Substitutions in an antibody Fv against a Kocuria zinc-finger domain

A tryptophan marks this site on the transcription factor zinc-finger domain-containing protein from Kocuria. It sits in a helix just past two loop prolines and a leucine, near an acidic patch. All structures and binding outcomes here come from a model, and none has been measured.

The target sequence is MNPDECPACDTGVLATWQVNATNETIRVCDECDGVWEATDELPGPPLTTIEQFLLLRSRPPLWSELHRLDEAPAS

The starting Fv, numbered sequentially along each chain, is VH: EVQLVESGGGLVQPGGSLRLSCAASGFNASNYSMHWVRQAPGKGLEWVGWIYSLFDYIDYADSVKGRFTISADTSKNTAYLQMNSLRAEDTAVYYCARLSSKSSYWGQGTLVTVSS VL: DIQMTQSPSSLSASVGDRVTITCRASQDIYRKLAWYQQKPGKAPKLLIYSASRLQSGVPSRFSGSGSGTDFTLTISSLQPEDFATYYCQQKYDLPFTFGQGTKVEIK

Co-folded model of the target and the binder:
Amino acid sequence: MNPDECPACDTGVLATWQVNATNETIRVCDECDGVWEATDELPGPPLTTIEQFLLLRSRPPLWSELHRLDEAPAS
Amino acid sequence: EVQLVESGGGLVQPGGSLRLSCAASGFNASNYSMHWVRQAPGKGLEWVGWIYSLFDYIDYADSVKGRFTISADTSKNTAYLQMNSLRAEDTAVYYCARLSSKSSYWGQGTLVTVSS
Amino acid sequence: DIQMTQSPSSLSASVGDRVTITCRASQDIYRKLAWYQQKPGKAPKLLIYSASRLQSGVPSRFSGSGSGTDFTLTISSLQPEDFATYYCQQKYDLPFTFGQGTKVEIK
């Protein structure tokens, strides 16, 4: 099963993450780092990258600033 | 063009101190994660520490914690590694690097030799 | 700390061989894995980022795969310039730890 294929990059998988500092829920591609809001319609372009998303919130650009809310599929 | 240039390496006695510099050009270093990585002769790569200057995030590997200090001078676009209480096992080429999930930029390295 | 276990530690191969190097993380790193090539006296050179993305300017004979904890670097047809040491690095959480390295030598 391929529950959420990344619409921007062919090979990544979207998963749902929560930003530790702000509690925002976002969807992030595990390969291209594209960020969508939890309510964004797919397919569509990402808002930004996770690095830029975190920087705009004055947070270090580390994946450990997020925690996973769902189980990542194998790929 | 992104460039990183390390300097300040040399020969130092055990227990001594040395300060390394990492001069950045082509980008504002305060907006990026800047890392120090070392490689002992004939050995693998070892992460030493990092700084994110904009928010003063700093951390160190356990092997150097309490002996090494990372800092930055934003007016000079330069990061520093202050090494105190040096030991023979600190002998290595020291690299600075700008690391993100999608990119890696490395300097050429500077050699630190700790020997009597 | 996230441990990165790389294998083999060394291998001998001939030009034209297919070479496979593996890297195992002690926990899920969500594909935040880089592969580097390093030649003596030089800084590491990024080959692969995000487990499978080819860095600009890197030949297409290099490929990366894997997810979760198990990752593979493949060189489909080894060239003379590919004899080097290869490292994996996780970029998920600090410290950004490296594998022990794999030295690829001429047979």
């Amino acid at each position: 099963m391929n529950p959420d294929e990344c619409p921007a990059c062919d090979t990544g998988v979207l998963a749902t993450w929560q930003v530790n500092a702000t509690n925002e829920t976002i969807r992030v591609c595990d390969e291209c780092d594209g960020v969508w809001e939890a309510t964004d319609e797919l397919p569509g372009p990402p808002l930004t990258t996770i690095e830029q998303f975190l920087l705009l919130r004055s947070r270090p650009p580390l994946w450990s600033e997020l925690h996973r809310l769902d189980e990542a599929p194998a790929s | 063009e992104v460039q990183l240039v390390e300097s300040g390496g040399g020969l130092v006695q055990p227990g001594g101190s040395l300060r390394l510099s990492c001069a950045a050009s082509g980008f504002n270093a305060s907006n990026y994660s800047m890392h120090w990585v070392r490689q002992a002769p004939g050995k693998g790569l070892e992460w030493v520490g990092w700084i994110y200057s904009l928010f003063d995030y700093i951390d160190y590997a356990d092997s150097v914690k309490g002996r090494f200090t990372i800092s930055a001078d934003t007016s000079k676009n330069t990061a520093y590694l202050q090494m105190n209480s040096l030991r023979a096992e600190d002998t290595a080429v020291y690299y600075c690097a700008r690391l993100s999930s999608k990119s890696s930029y490395w300097g050429q390295g500077t050699l630190v030799t700790v020997s009597s | 700390d996230i441990q990165m276990t790389q294998s083999p530690s060394s291998l001998s191969a001939s030009v034209g061989d297919r070479v496979t190097i593996t890297c195992r993380a002690s926990q899920d790193i969500y594909r935040k894995l880089a592969w580097y090539q390093q030649k003596p006296g030089k800084a590491p050179k990024l080959l692969i980022y995000s487990a499978s993305r080819l860095q600009s300017g890197v030949p297409s004979r290099f490929s990366g795969s894997g997810s979760g904890t198990d990752f593979t670097l493949t060189i489909s047809s080894l060239q003379p310039e590919d004899f080097a040491t290869y490292y994996c690095q996780q970029k998920y959480d600090l410290p950004f730890t490296f594998g022990q390295g794999t030295k690829v030598e001429i047979k």

In the starting model, the heavy CDR-H2 loop lies against target L55, P60, P61 and L62, while CDR-H3 reaches target C32 and D33. The light chain covers target W17, D30, E31, D33 and the stretch from L62 through W63 to S64. Each trial is compared with the baseline, the best design so far.

The first trial carries heavy Y57->R + heavy S100->T and is predicted to bind about as well as the baseline. In CDR-H2, the arginine rests on target P60 as the tyrosine did, but brings its positive charge near target R59. In CDR-H3, the threonine grazes target E51, where the serine had no stable partner. Neither substitution is kept.

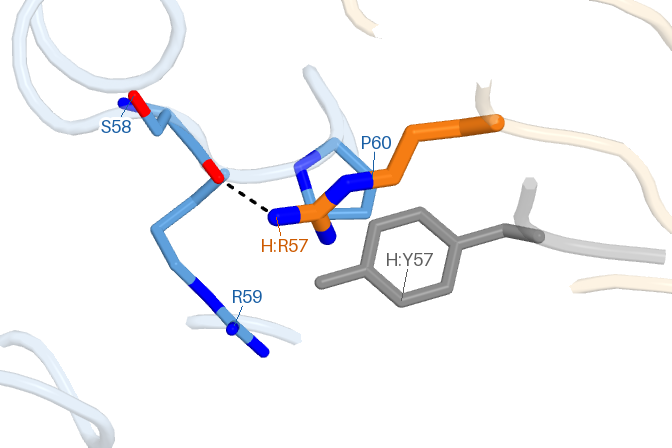
Heavy Y57->R near target S58, R59 and P60, with the old side chain gray, the new one orange and target residues blue. In every panel, a dashed line is a polar contact in that particular model; some don't hold up in repeat predictions, and the text doesn't count them.

Following heavy F55->M + light D93->W, the Fv is expected to bind less tightly. Heavy F55 in CDR-H2 only brushes target S58, whereas light D93 in CDR-L3 lies against target S64 and hydrogen bonds to it. The model cannot place the variant reliably, so its contacts are unknown. Putting a bulky ring in place of a small hydrogen bond acceptor is a plausible cause, but either substitution could be responsible.

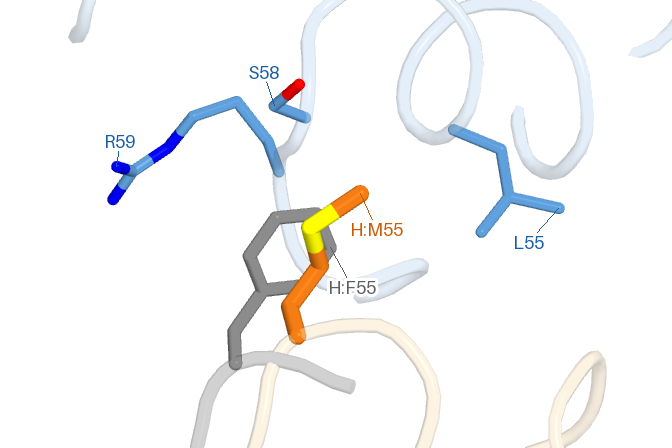
Heavy F55->M with target L55, S58 and R59.

For heavy F55->N alone, the computed verdict is neutral. The asparagine sits more fully against target S58 than the ring did, while light R31 loses its salt bridge to target D30. On this baseline, the ring appears dispensable.

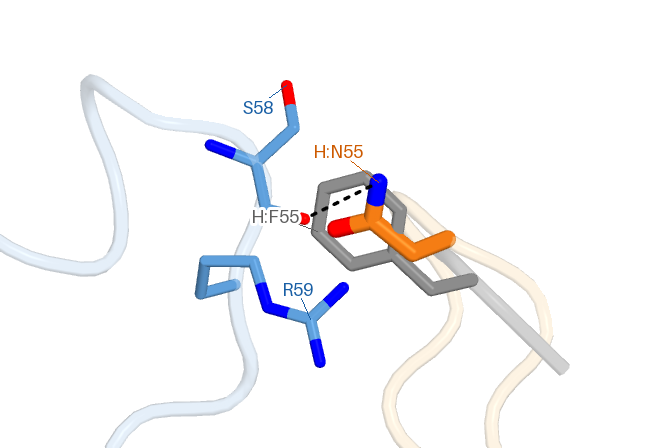
Heavy F55->N beside target S58 and R59.

The Fv carrying light K32->T matches the baseline in predicted binding. This CDR-L1 lysine forms a salt bridge with target D33, hydrogen bonds to the backbone of target D30 and leans on target W63. The shorter, uncharged threonine keeps only the tryptophan contact. The polar links may be worth little, perhaps because water competes for the same groups.

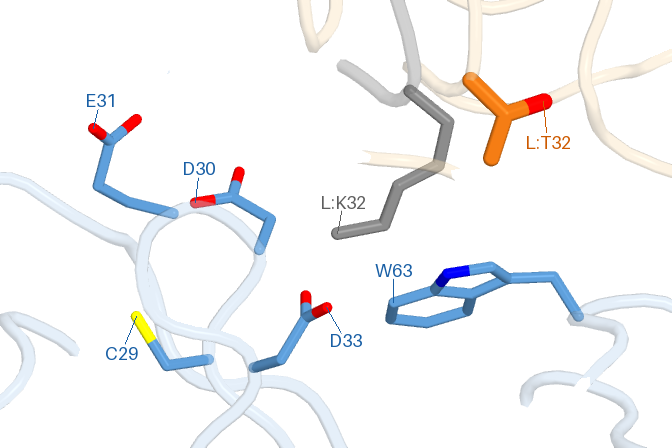
Light K32->T among target C29, D30, E31, D33 and W63.

With heavy Y57->L + heavy S101->R, modelled binding stays about level. The leucine only skims target L55, P60 and P61, in place of the tyrosine's packing on P60. In CDR-H3, the arginine trades the serine's hydrogen bond to target D33 for a salt bridge, lies against C32 and D33, and bonds to the backbone of E31. The Fv shifts, and heavy W50 reaches target P61. A positive charge suits the acidic patch, yet the pair brings no net gain.

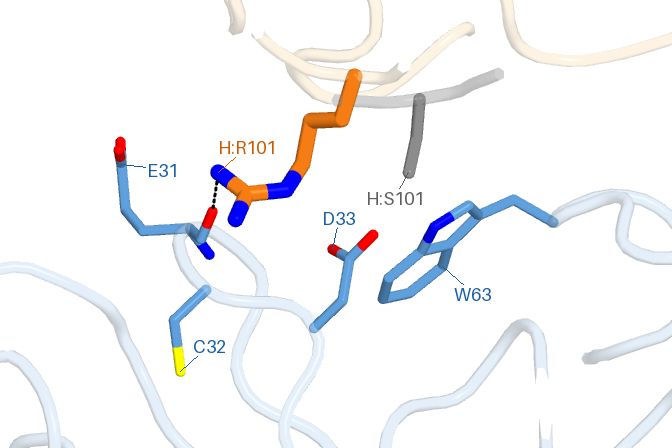
Heavy S101->R with target E31, C32, D33 and W63.

The next trial, heavy S101->H + light R31->P, is computed to be inconsequential. The histidine retains a hydrogen bond to target D33, packs against it and adds a bond to the backbone of target E31. In CDR-L1, the proline gives up the arginine's salt bridges to target D30 and E31 and touches W63 instead. Elsewhere, heavy W50 meets target P61, and heavy Y57 and light Y92 bond to the target backbone. Gains and losses may cancel.

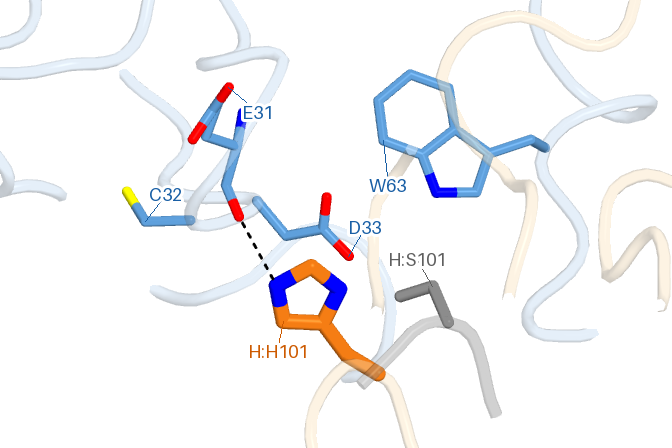
Heavy S101->H with target E31, C32, D33 and W63.

Carrying light L94->Y, the Fv is predicted to equal the baseline. Both side chains at this CDR-L3 position lie against target L62, so a ring can evidently supply the same nonpolar surface. Heavy W50 gains contact with target P61 and heavy Y57 with target S58, to no clear benefit.

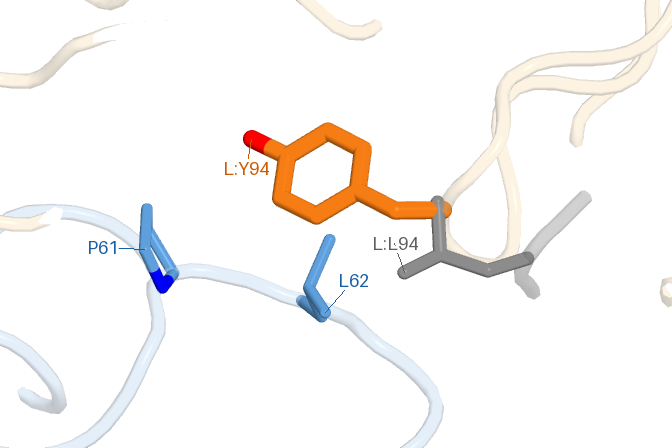
Light L94->Y beside target P61 and L62.

After light L94->M, the Fv should bind as tightly as the baseline, according to the model. The flexible methionine also covers target L62, suggesting that this position accepts hydrophobic side chains of several shapes. The starting design remains the baseline.

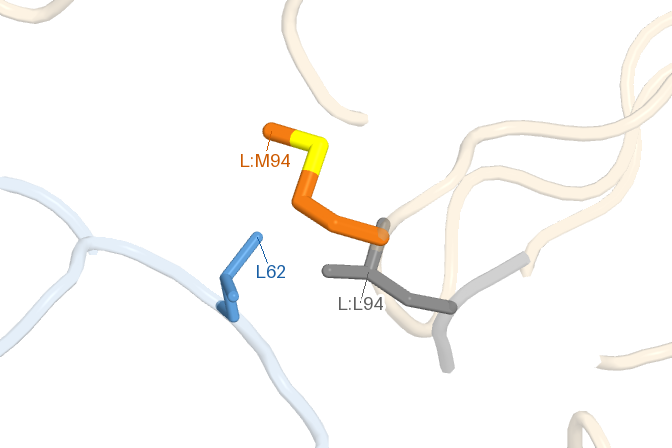
Light L94->M against target L62.

The prediction for heavy Y57->E + light R53->F is neutral. The glutamate stays on target P60, presumably through its carbon stem. In CDR-L2, the arginine lay against target E31, and the phenylalanine spans both D30 and E31. Removing a positive charge beside these acids has no visible cost in this pairing.

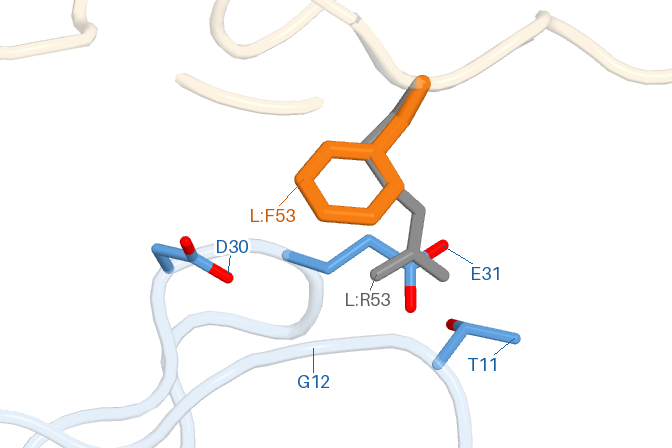
Light R53->F near target T11, G12, D30 and E31, with the old binder overlaid on the new pose.

The Fv carrying heavy Y57->F outperforms the baseline in predicted binding by a large margin. The tyrosine rested on target P60, whereas the phenylalanine extends across R59, P60 and P61, and heavy W50 also reaches P61. Proline rings pair well with aromatic faces, and losing the hydroxyl probably lets this ring settle along the loop without a polar group to accommodate. Arginine, leucine and glutamate, each tried alongside another substitution, offered no such face. This variant becomes the baseline.

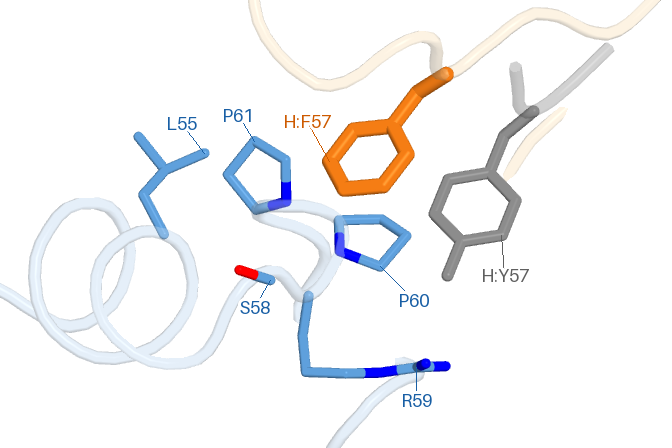
Heavy Y57->F with target L55, S58, R59, P60 and P61.

Following heavy F55->T, the Fv is expected to bind less tightly. In the new baseline, heavy F55 lies against both target L55 and S58. Threonine retains only S58, and heavy F57 slips off target P61. Asparagine was tolerated here before the ring engaged the target leucine, so the ring may matter specifically in this arrangement. The phenylalanine stays.

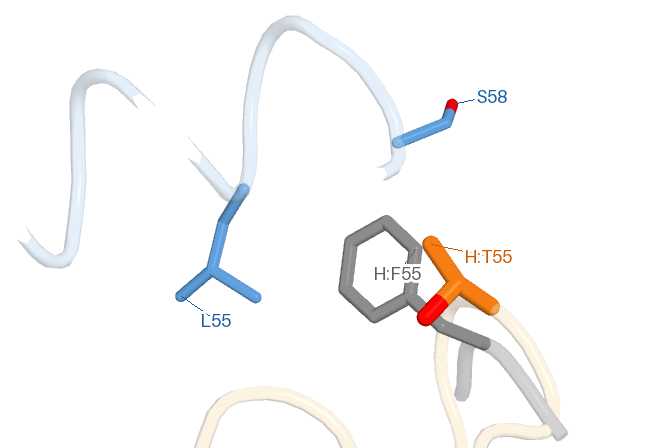
Heavy F55->T beside target L55 and S58.

For light Y30->D + light Y92->F, the computed verdict is beneficial. In CDR-L1, the aspartate preserves the contact with target W17 and adds a salt bridge to target R68. In CDR-L3, phenylalanine does what tyrosine did, lying against target W63 and S64 with a backbone-to-backbone hydrogen bond to S64. Heavy S101 moves its hydrogen bond from target D33 to W63, and heavy K102 engages target E31 and the D30 backbone. Heavy W50 leaves target P61, and heavy F55 leaves S58. The salt bridge is an appealing explanation, but neither substitution is tested alone. Both enter the baseline.

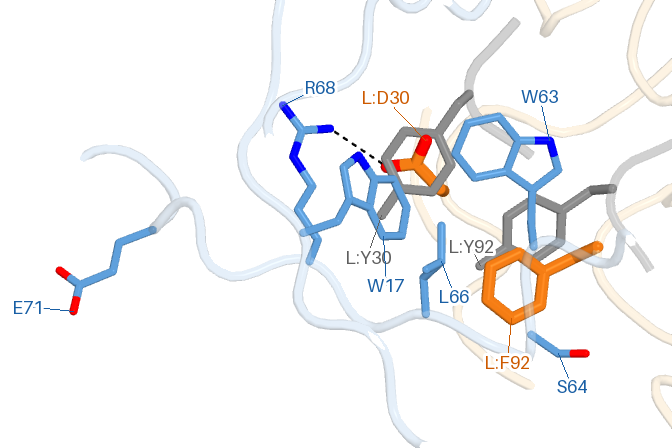
Light Y92->F and light Y30->D with target W17, W63, S64, L66, R68 and E71.

The Fv carrying heavy F55->Y matches this baseline in predicted binding. Either ring rests on target L55, and the added hydroxyl finds no evident partner. The baseline is unchanged.

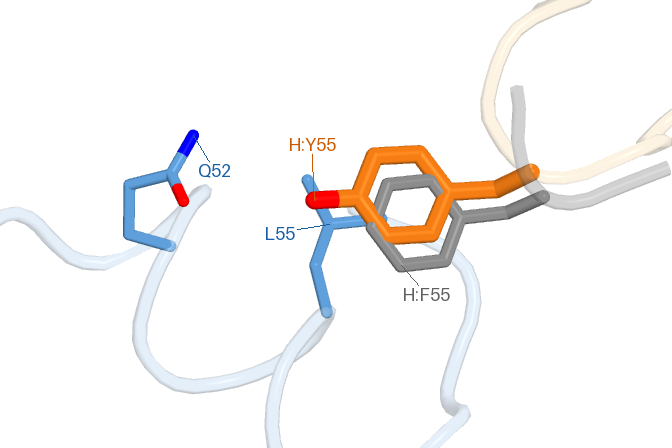
Heavy F55->Y beside target Q52 and L55.

With heavy Y52->F + light D30->Y, modelled binding weakens. In CDR-H2, the phenylalanine keeps the packing on target L55 and P61 but cannot make the tyrosine's hydrogen bond to target E51. The restored light tyrosine still touches target W17 but forfeits the salt bridge to R68. Heavy S101 and K102 return to their starting partners. Either lost polar link could contribute, and the pair is dropped.

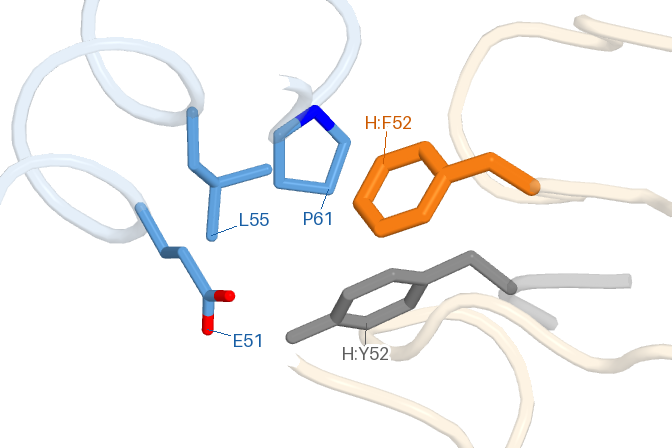
Heavy Y52->F with target E51, L55 and P61.

The trial of heavy S33->I + light D30->E is computed to be strongly detrimental. The glutamate keeps both the W17 contact and the R68 salt bridge on the target. In CDR-H1, the serine grazed target P61, and the isoleucine grazes P61 and E51. Heavy Y52 loses target P61, and the CDR-H3 hydrogen bonds to target W63 and D30 disappear, although heavy W50 and light K32 gain contacts. The larger side chains may displace their neighbors, but the contacts do not clearly explain so large a drop. Neither is retained.

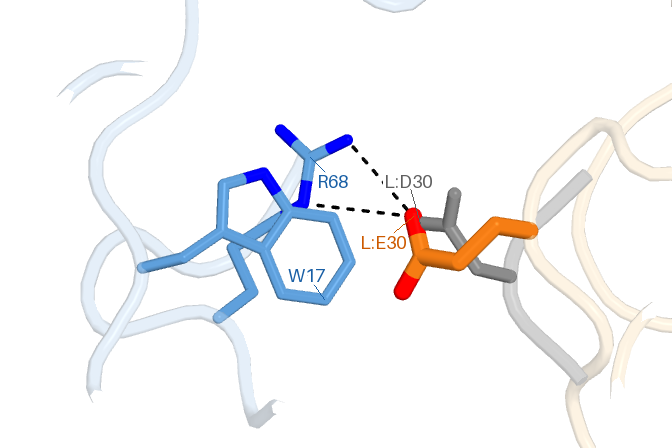
Light D30->E with target W17 and R68.

Carrying heavy L54->S + heavy F55->Y, the Fv is predicted to equal the baseline. Neither leucine nor serine at heavy 54 in CDR-H2 holds a stable target contact, and the tyrosine again takes over the packing on target L55. The baseline stands.

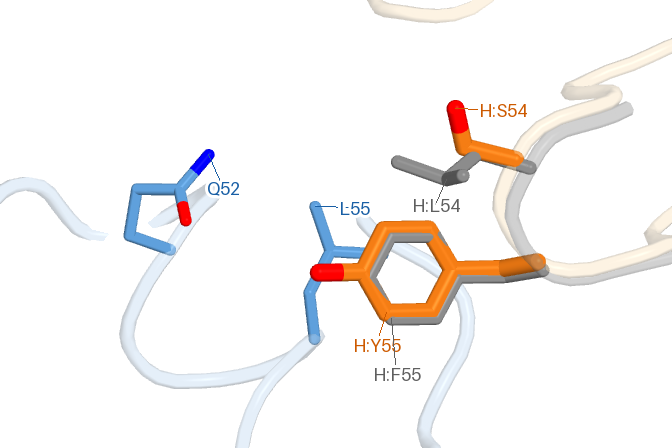
Heavy F55->Y and heavy L54->S with target Q52 and L55.

The best design overall carries heavy Y57->F + light Y30->D + light Y92->F. Its predicted binding is far better than that of the start, with moderate confidence in the modelled interface.

Its sequence is VH: EVQLVESGGGLVQPGGSLRLSCAASGFNASNYSMHWVRQAPGKGLEWVGWIYSLFDFIDYADSVKGRFTISADTSKNTAYLQMNSLRAEDTAVYYCARLSSKSSYWGQGTLVTVSS VL: DIQMTQSPSSLSASVGDRVTITCRASQDIDRKLAWYQQKPGKAPKLLIYSASRLQSGVPSRFSGSGSGTDFTLTISSLQPEDFATYYCQQKFDLPFTFGQGTKVEIK

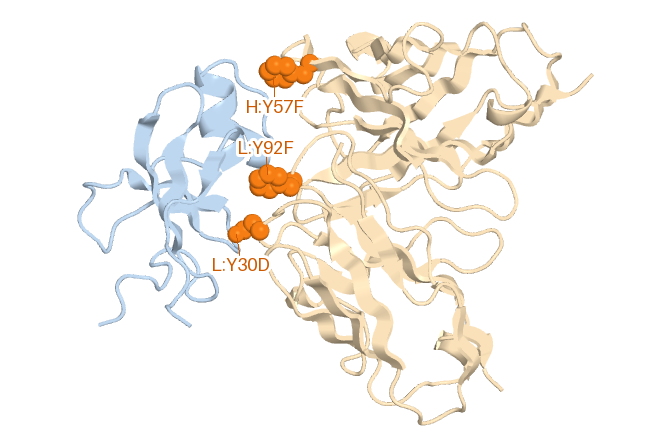
The final complex, with the target pale blue, the Fv pale orange and side chains that differ from the start as orange spheres.

Against this target, the predictions favor aromatic cover for the stretch from L55 to P61. The clearest preference is phenylalanine at heavy 57 along the prolines, supported by heavy W50, a phenylalanine or tyrosine at heavy 55, and a tyrosine at heavy 52 that can also bond to target E51. Target L62 takes hydrophobic partners, with light F96 beside a permissive light 94. Target W63 and S64 are met by a ring at light 92 and an aspartate at light 93. On evidence from paired substitutions, aspartate is favored at light 30, facing target R68.

The acidic patch of target D30, E31 and D33 meets heavy K102 and light R53 in the final model, but trials that add or remove charge there change predicted binding little. The predictions argue against threonine at heavy 55 once that position covers target L55. They also advise caution with methionine at heavy 55, tryptophan at light 93, phenylalanine at heavy 52, isoleucine at heavy 33, and tyrosine or glutamate at light 30, although each is implicated only as part of a pair.